# Sequence changes in a minibinder against a sensor domain-containing protein

The target is a sensor domain-containing protein from Streptosporangiaceae.

Target sequence: MISVTLSLLLALSPATAIEIPKNFLISERDARRHLSPADAEEQGHEISDKLTKPLELNPCGHRRAVDRDRAAIRTITHWTSAPGYSSEQLVIYKGPRAAHSAFTGLRAEVKRCARKGDPSEPRIKIRWRTSKATAGDESIGMGYQTWQDGSVNETITGIVARRGSALMIYTTTEGIYDPGRLTKNARKMAIKVCKLPGVC

Starting minibinder sequence: MPKGDLVVNPTARVVFFSLIARMKELIAAGRIDSPEAAEVLRRLKELVREYSSDYVASHIGLLARAMRRAGVPEETVRGLEEAARER

Predicted structure:
């Protein structure tokens, strides 16, 4: 009786928060590697596990109610002096409905906020665009261009994919990083996240 | 006031890197003591305070290295670096 009761209590310990293992993200080993002094002059990385981190693709530029349903997050940004950047972000939600809500919210926002700018900077224009993507349970290619004084300043290519309770986002500046790798990484991560308890 | 996040604000990011690029141009032209360089630094300092983060601090660190090599006074460079780390 006591042994069965203890086993049931251990089986019903639901309070353990999911954690993203160290080096779980595809770019993470490189982001944690020590840079030589010469390389550190021209590039850098940031790794953040903060649950409040904004999504790396955020067309309306605001926080979302569903952000309260995040169980874990890791965001990796790599940048260069050129300046270019790429990012990898994995968000684990408390369940697949929350992750789906986050995905569908982004899809709606990229349409609603496609040309959202900052009135204080009228010479800077932003144009969001979508494309088809194939990764995980649902996915969308999502990127934007910025213009300053009528000239293209920056082009960002990205993909958002969901698998179970996980949302993954990959972004890159055009011309600095290989955009074809975005879909490859999203597909790889969509398989890998199922190793996390309860995600799939 | 909550800090901004430069990564998810493309407008602010364009301004940020435009100011960095301009400062690099002034350094290359030998014009670090000009009124324009002072104005670029003032605007950059204001922006990095609003968007302070590790990402911003890292890019400011890259610029700060170039500023030190060009002979910009250490007090000025440190002031910018501190602004980028204010939380």
């Amino acid at each position: 009786m006591i042994s069965v009761t203890l086993s049931l209590l251990l089986a019903l310990s639901p309070a353990t928060a999911i954690e993203i293992p160290k080096n779980f993200l595809i770019s993470e080993r490189d982001a944690r590697r020590h840079l030589s002094p010469a390389d550190a002059e021209e590039q850098g990385h940031e790794i953040s596990d903060k649950l409040t981190k904004p999504l790396e693709l955020n067309p309306c530029g605001h926080r979302r109610a569903v952000d309260r349903d995040r169980a874990a997050i890791r965001t990796i940004t790599h940048w260069t002096s050129a300046p270019g950047y790429s990012s990898e972000q994995l968000v684990i939600y408390k369940g697949p409905r929350a992750a789906h809500s986050a995905f569908t919210g982004l899809r709606a926002e990229v349409k609603r906020c496609a040309r959202k700018g900052d009135p204080s900077e009228p010479r800077i224009k932003i144009r969001w665009r979508t494309s088809k993507a194939t990764a995980g349970d649902e996915s969308i290619g999502m990127g934007y261009q910025t213009w300053q004084d009528g000239s293209v300043n920056e082009t960002i290519t990205g993909i958002v994919a969901r698998r179970g309770s996980a949302l993954m986002i990959y972004t890159t500046t055009e011309g600095i990083y290989d955009p074809g790798r975005l879909t490859k990484n999203a597909r790889k991560m969509a398989i890998k996240v199922c190793k996390l308890p309860g995600v799939c | 006031m909550p800090k901004g996040d430069l990564v998810v604000n493309p407008t602010a990011r364009v301004v940020f890197f435009s100011l960095i690029a301009r400062m690099k141009e002034l350094i290359a032209a030998g014009r670090i003591d000009s009124p324009e360089a002072a104005e670029v630094l003032r605007r950059l300092k204001e922006l990095v305070r609003e968007y302070s983060s590790d990402y911003v601090a890292s890019h400011i660190g890259l610029l700060a290295r170039a500023m030190r090599r060009a002979g910009v006074p250490e007090e000025t460079v440190r002031g910018l670096e501190e602004a980028a780390r204010e939380r």

All structures, and the effect of every swap on binding, are computational predictions rather than measurements.

## The N-terminal loop and helix 1

The Val8Thr mutant is set against the starting design, and its predicted binding is superior. In the binder's N-terminal loop, valine rests on target Pro54, whereas threonine lies against target Glu56. Threonine keeps the branched shape and adds a hydroxyl, but no new hydrogen bond appears to explain the gain. The mutant becomes the parent, the best design so far, on which further swaps are made.

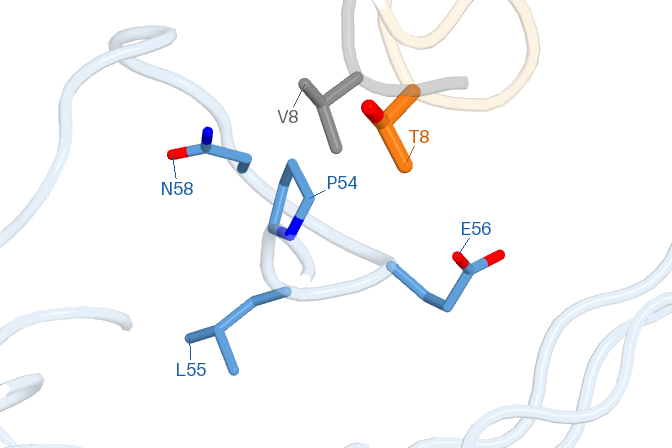
Val8Thr is shown with the old side chain in gray, the new one in orange, and target Pro54, Leu55, Glu56 and Asn58 in blue. Throughout, dashed lines are the polar contacts of just the one model drawn; the discussion ignores those that don't recur across predictions.

Predicted affinity for Pro10Arg/Phe17Thr is severely compromised. In the parent's helix 1, Pro10 meets target Tyr144 and Phe17 covers target Pro83; the mutant cannot be placed reliably on the target. Both sites may prefer nonpolar side chains, although the two swaps cannot be judged separately.

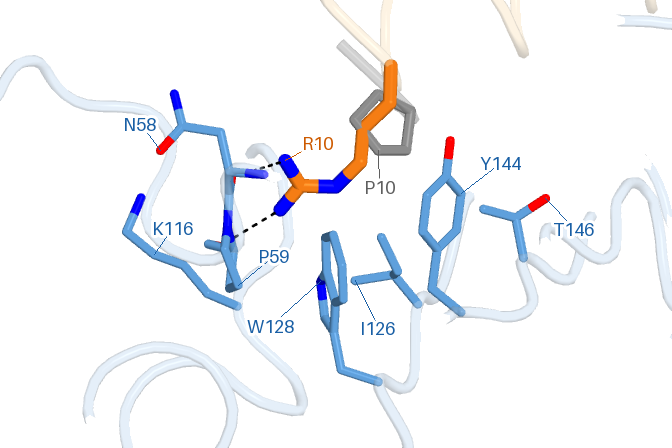
Pro10Arg is shown near target Ile126, Trp128 and Tyr144.

Against the parent, Val7Gly/Arg13Trp loses on predicted affinity. Binder Val7 contacts target Thr77 and Tyr85, while glycine only grazes Tyr85. Binder Arg13 forms a hydrogen bond to target Tyr144 and a salt bridge with Glu154, which tryptophan trades for contact with Pro83 and Tyr85. The lost charge pair, a looser loop, or both could be responsible.

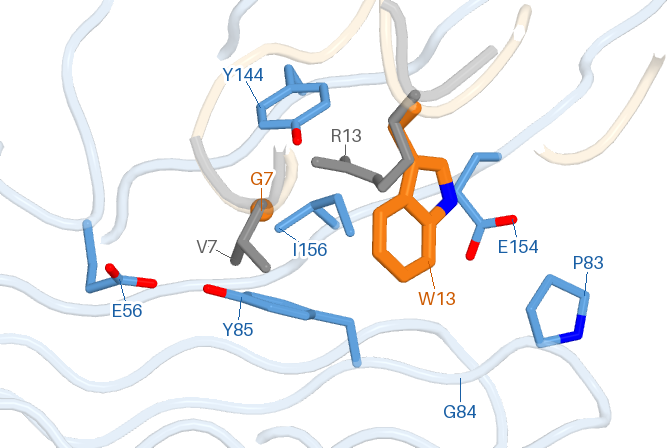
Val7Gly/Arg13Trp is shown with target Pro83, Tyr85, Tyr144 and Glu154.

## Helices 1 and 3 and their adjoining loops

When Asp54Trp/Arg65His is compared with the parent, its modelled binding is inferior. In helix 3, binder Asp54 touches target Trp79 and lies near the similarly charged Glu46; tryptophan spreads over both, as well as Gly44 and His45. Histidine at binder position 65 gives up the arginine's contact with target Glu41. Removing a charge conflict is not enough here, perhaps because of the added bulk or the lost contact.

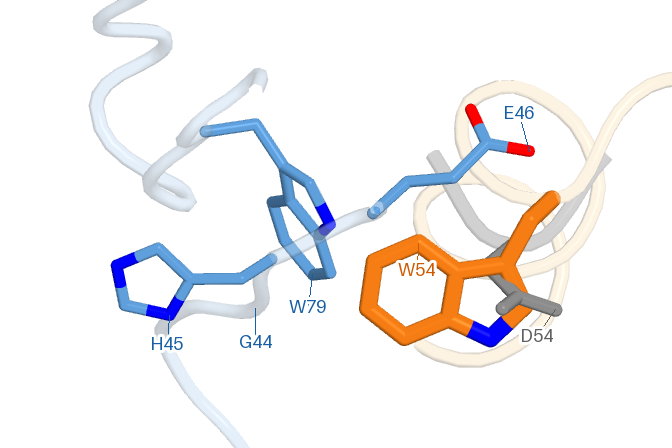
Asp54Trp is shown beside target Gly44, His45, Glu46 and Trp79.

For Thr8Ser/Val15Ile, computed affinity is compromised. Serine lacks the methyl group of threonine and only brushes target Pro54, Leu55 and Glu56, where Thr8 sits against Glu56. Isoleucine at binder position 15 keeps the valine's contact with target Glu121 and adds Ile124. Weaker loop packing is a plausible cause, but the larger isoleucine may also contribute.

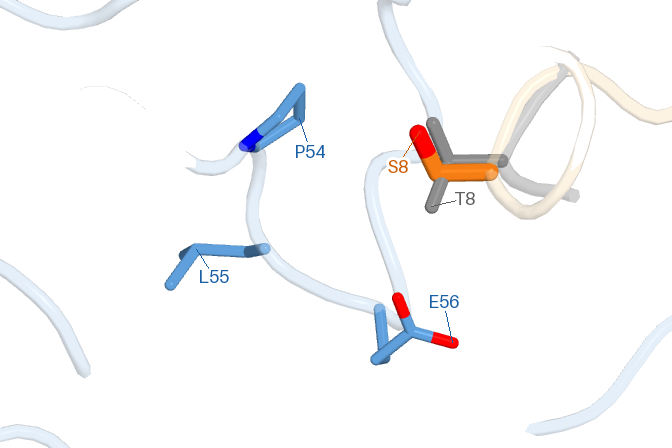
Thr8Ser is shown beside target Pro54, Leu55 and Glu56.

Val14His loses heavily to the parent on predicted affinity. Binder Val14 nestles among the target strand residues Ile124, Thr146, Gln148 and Asn153, and with histidine no dependable bound arrangement emerges. The site probably fits a compact aliphatic group and cannot accommodate a larger, polar ring.

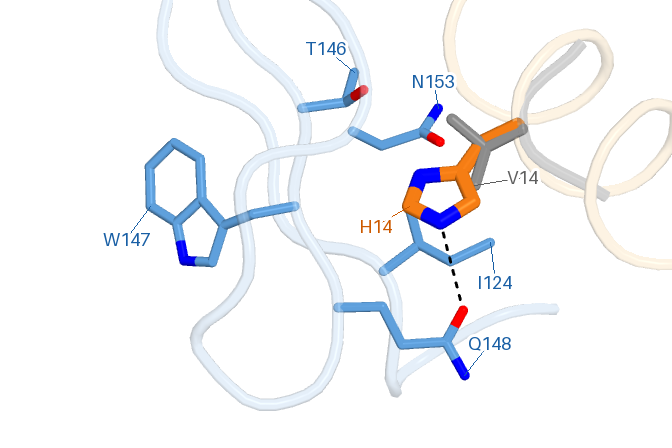
Val14His is shown among target Ile124, Thr146, Gln148 and Asn153.

Set against the parent, Asp54Ala/Tyr55Met shows superior predicted binding. Alanine keeps the contact with target Trp79 and rests against Glu46 without the aspartate's negative charge. Methionine, like the tyrosine it replaces, lies on Trp79, while binder Leu62 shifts from target Ser81 to Glu41. Relief of repulsion and a more adaptable side chain on the indole ring may both help, and the swaps are carried forward together.

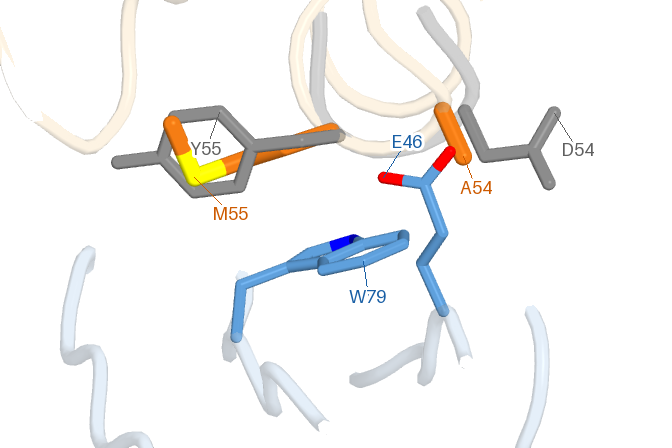
Asp54Ala/Tyr55Met is shown with target Glu46 and Trp79.

Expected affinity for Ser52Gly is essentially unaltered. Neither residue at this binder loop position makes a lasting contact with the target, which is consistent with the tie. The parent keeps serine.

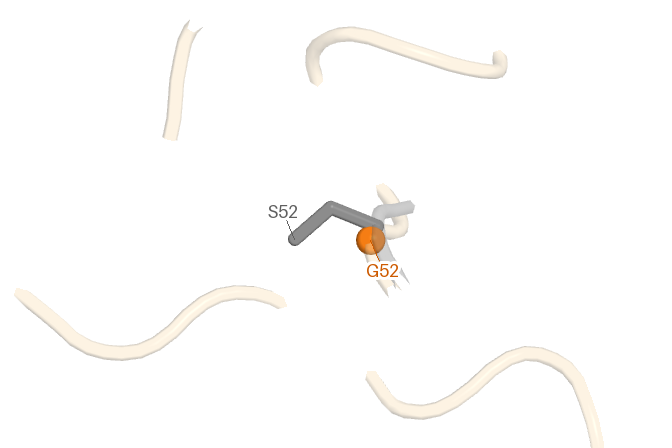
Ser52Gly is shown with no target residue close enough to be drawn.

Against the parent, Met55Trp loses on computed affinity. Tryptophan retains the methionine's contact with target Trp79 and also reaches Tyr85. However, binder Ala54 no longer touches Trp79, and binder Ser58 loses its hydrogen bond to that residue. The rigid ring seems to gain its contact at the expense of its neighbors.

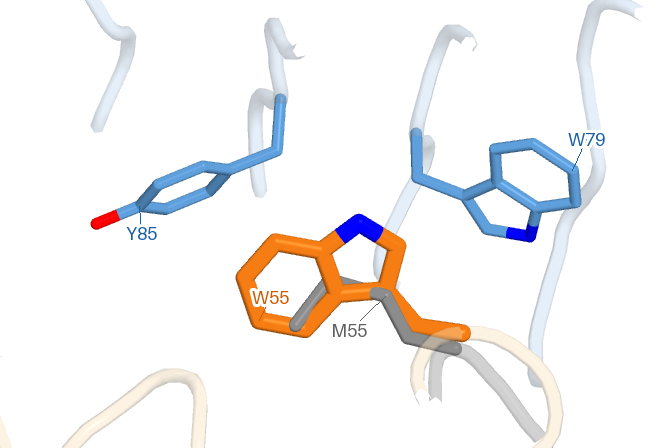
Met55Trp is shown with target Trp79 and Tyr85.

## Helix 2 and the salt bridges

The Val48Leu mutant is predicted to bind better than the parent, and replaces it. Neither valine nor leucine at this helix 2 position steadily touches the target, so the effect is presumably indirect, perhaps through repacking within the binder. Binder Val7 moves from target Tyr85 to Pro54 and Glu56, and binder Met55 now reaches Tyr85. Meanwhile, binder Thr8 leaves Glu56 and binder Arg13 loses its hydrogen bond to target Tyr144, suggesting that neither interaction is essential.

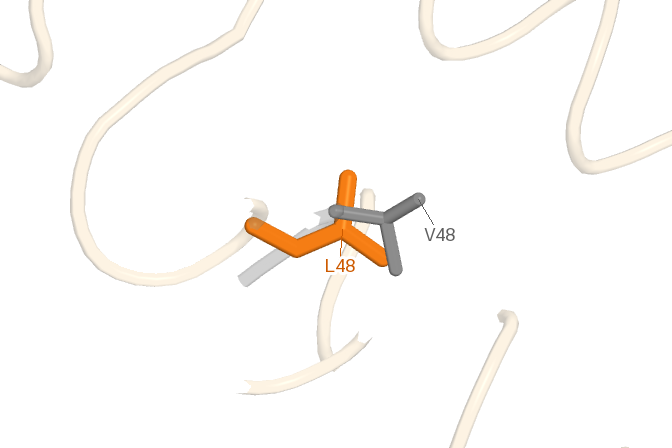
Val48Leu is shown with no target residue near enough to appear.

Modelled affinity for Arg13Val is severely compromised. Binder Arg13 lies along target Tyr85 and pairs with Glu154, whereas the short, neutral valine holds no steady contact. A new hydrogen bond from binder Asn9 to target Asp118 does not compensate. Together with the earlier mutant containing Arg13Trp, this suggests that the position needs both reach and positive charge.

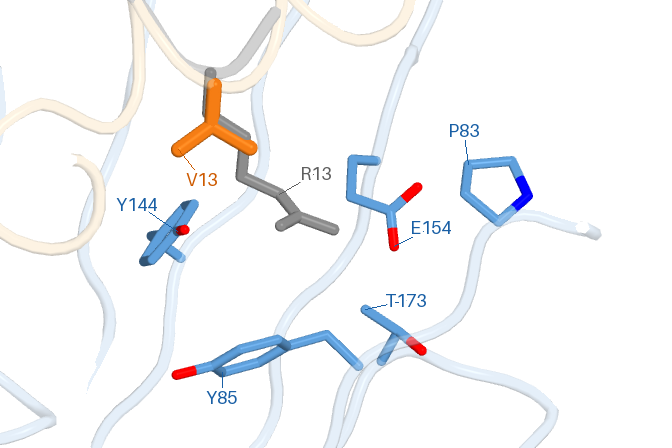
Arg13Val is shown with target Tyr85, Tyr144 and Glu154.

Against the parent, Arg43Lys/Met55Phe loses by a wide margin on predicted affinity. Binder Arg43 forms a salt bridge with target Glu121 that lysine, though also positive, does not sustain. Phenylalanine touches target Trp79 and Tyr85 as methionine does; binder His59 gains contact with Trp79, and binder Val7 slips from target Pro54 and Glu56 back to Tyr85. The broken bridge is a likely cost, but an aromatic ring at position 55 may share the blame.

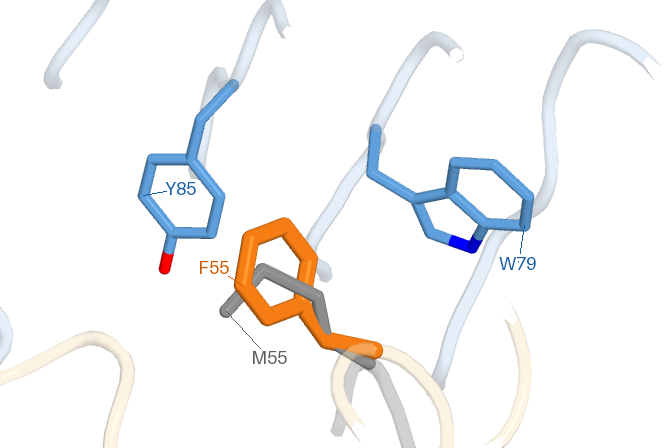
Met55Phe is shown with target Trp79 and Tyr85.

## The terminal loops

The Thr8Ile mutant is set against the parent, and its computed binding is indistinguishable. Binder Thr8 now touches target Pro54 and Gly61, while isoleucine keeps only Pro54. In this parent the hydroxyl appears dispensable, with another β-branched residue serving about as well. Threonine is retained.

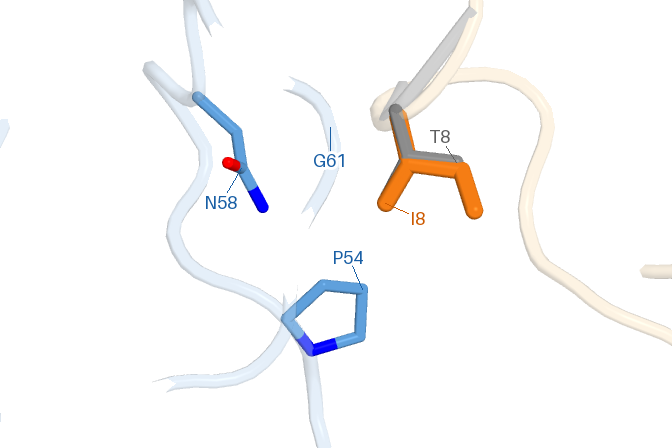
Thr8Ile is shown near target Pro54, Asn58 and Gly61.

Predicted affinity for Thr8Tyr is compromised. Tyrosine likewise keeps target Pro54 and loses Gly61, but the changes spread further: binder Asp5 and Val7 both leave Pro54, and the bridge from binder Arg43 to target Glu121 breaks. A large ring may displace the loop and alter how the binder sits.

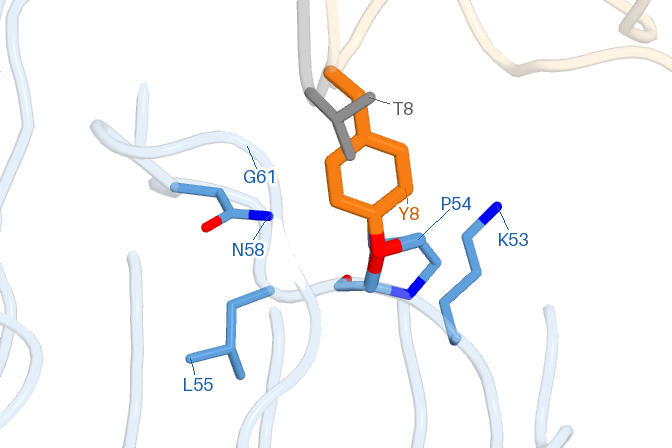
Thr8Tyr is shown near target Lys53, Pro54 and Gly61.

Glu86Arg ties with the parent on modelled affinity and is not kept. Near the binder's C-terminus, glutamate lies close to target Glu46, while arginine lies close to target Lys50. Reversing the charge apparently exchanges one repulsion for another.

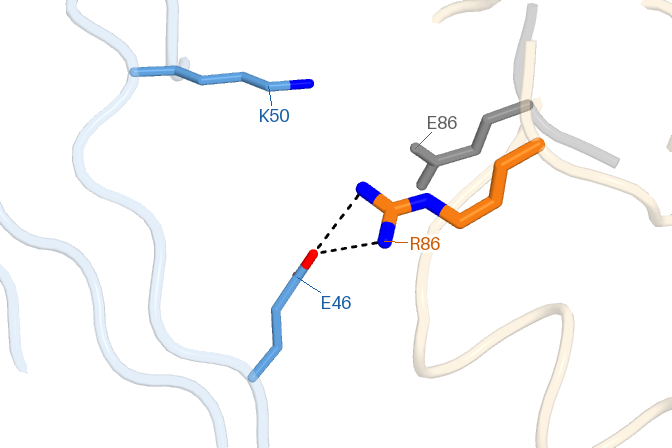
Glu86Arg is shown with target Glu46 and Lys50.

## Helix 1 at target Asp118, Glu121 and Ile124

Compared with the parent, Thr11Lys has far inferior predicted binding. Binder Thr11 fits against target Asp118, Glu121 and Ile124. Lysine leaves Glu121, extends to Ile126 and forms a hydrogen bond to the Ile124 backbone. Binder Arg13 regains its bond to target Tyr144, but binder Arg43 parts from Glu121 and binder Val7 from target Pro54. Although the acidic surroundings might seem to suit lysine, its length probably disturbs the fit.

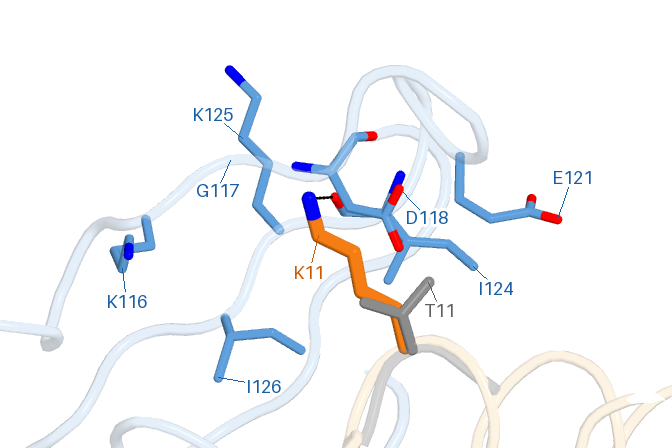
Thr11Lys is shown among target Asp118, Glu121, Ile124 and Ile126.

For Thr11Val, expected affinity is compromised. Valine touches the same target residues as threonine, yet binder Val7 moves from target Pro54 and Glu56 to Tyr85, which binder Met55 no longer reaches. Because the two side chains are nearly the same size, the result suggests that a hydroxyl suits the neighboring carboxylates better than a methyl does, though no specific hydrogen bond supports this.

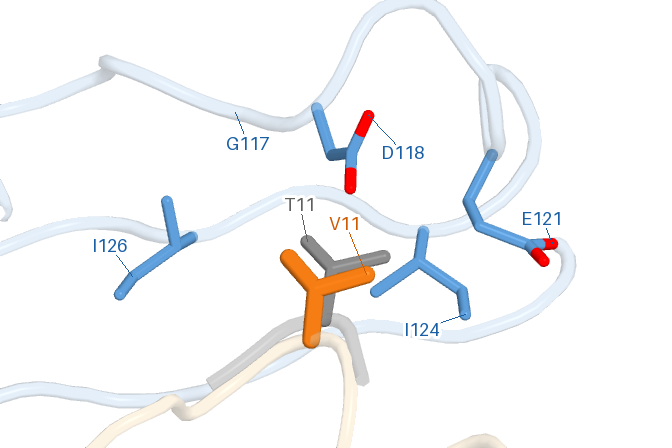
Thr11Val is shown among target Asp118, Glu121 and Ile124.

## The interface as a whole

The best design is Val8Thr/Val48Leu/Asp54Ala/Tyr55Met. It is predicted to bind far better than the starting design, and its interface is modelled with confidence.

Final sequence: MPKGDLVTNPTARVVFFSLIARMKELIAAGRIDSPEAAEVLRRLKELLREYSSAMVASHIGLLARAMRRAGVPEETVRGLEEAARER

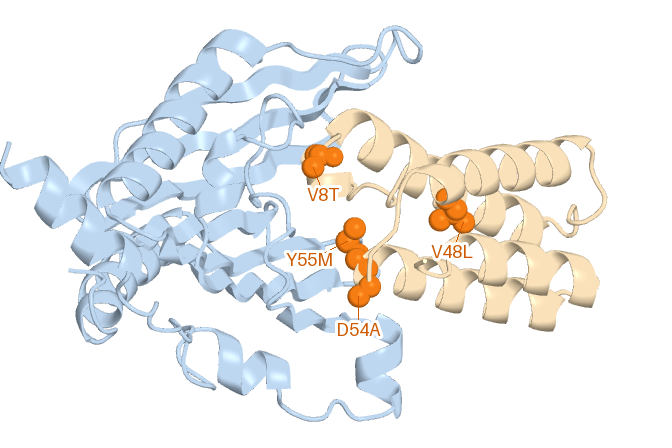
The final complex is shown with the target in pale blue, the binder in pale orange and the side chains that differ from the start as orange spheres.

On binder helix 1, the predictions favor a small polar threonine at position 11, a compact valine at 14, and an arginine at 13 that reaches target Glu154. Nonpolar Pro10 and Phe17 appear worth keeping, although they are tested only as a pair. On helix 2, the predictions favor leucine at 48 and probably arginine at 43, since each mutant that loses its bridge to target Glu121 fares worse. On helix 3, they favor a small neutral residue at 54 together with a flexible methionine at 55, over target Glu46, Trp79 and Tyr85. Binder position 8 does best with threonine or isoleucine beside target Pro54.

The predictions disfavor bulky replacements at binder positions 11 and 14, large aromatic rings at 8 and 55, and loss of either arginine's salt bridge. A larger side chain that gains contacts of its own is no benefit here when other binder residues lose their hold on the target.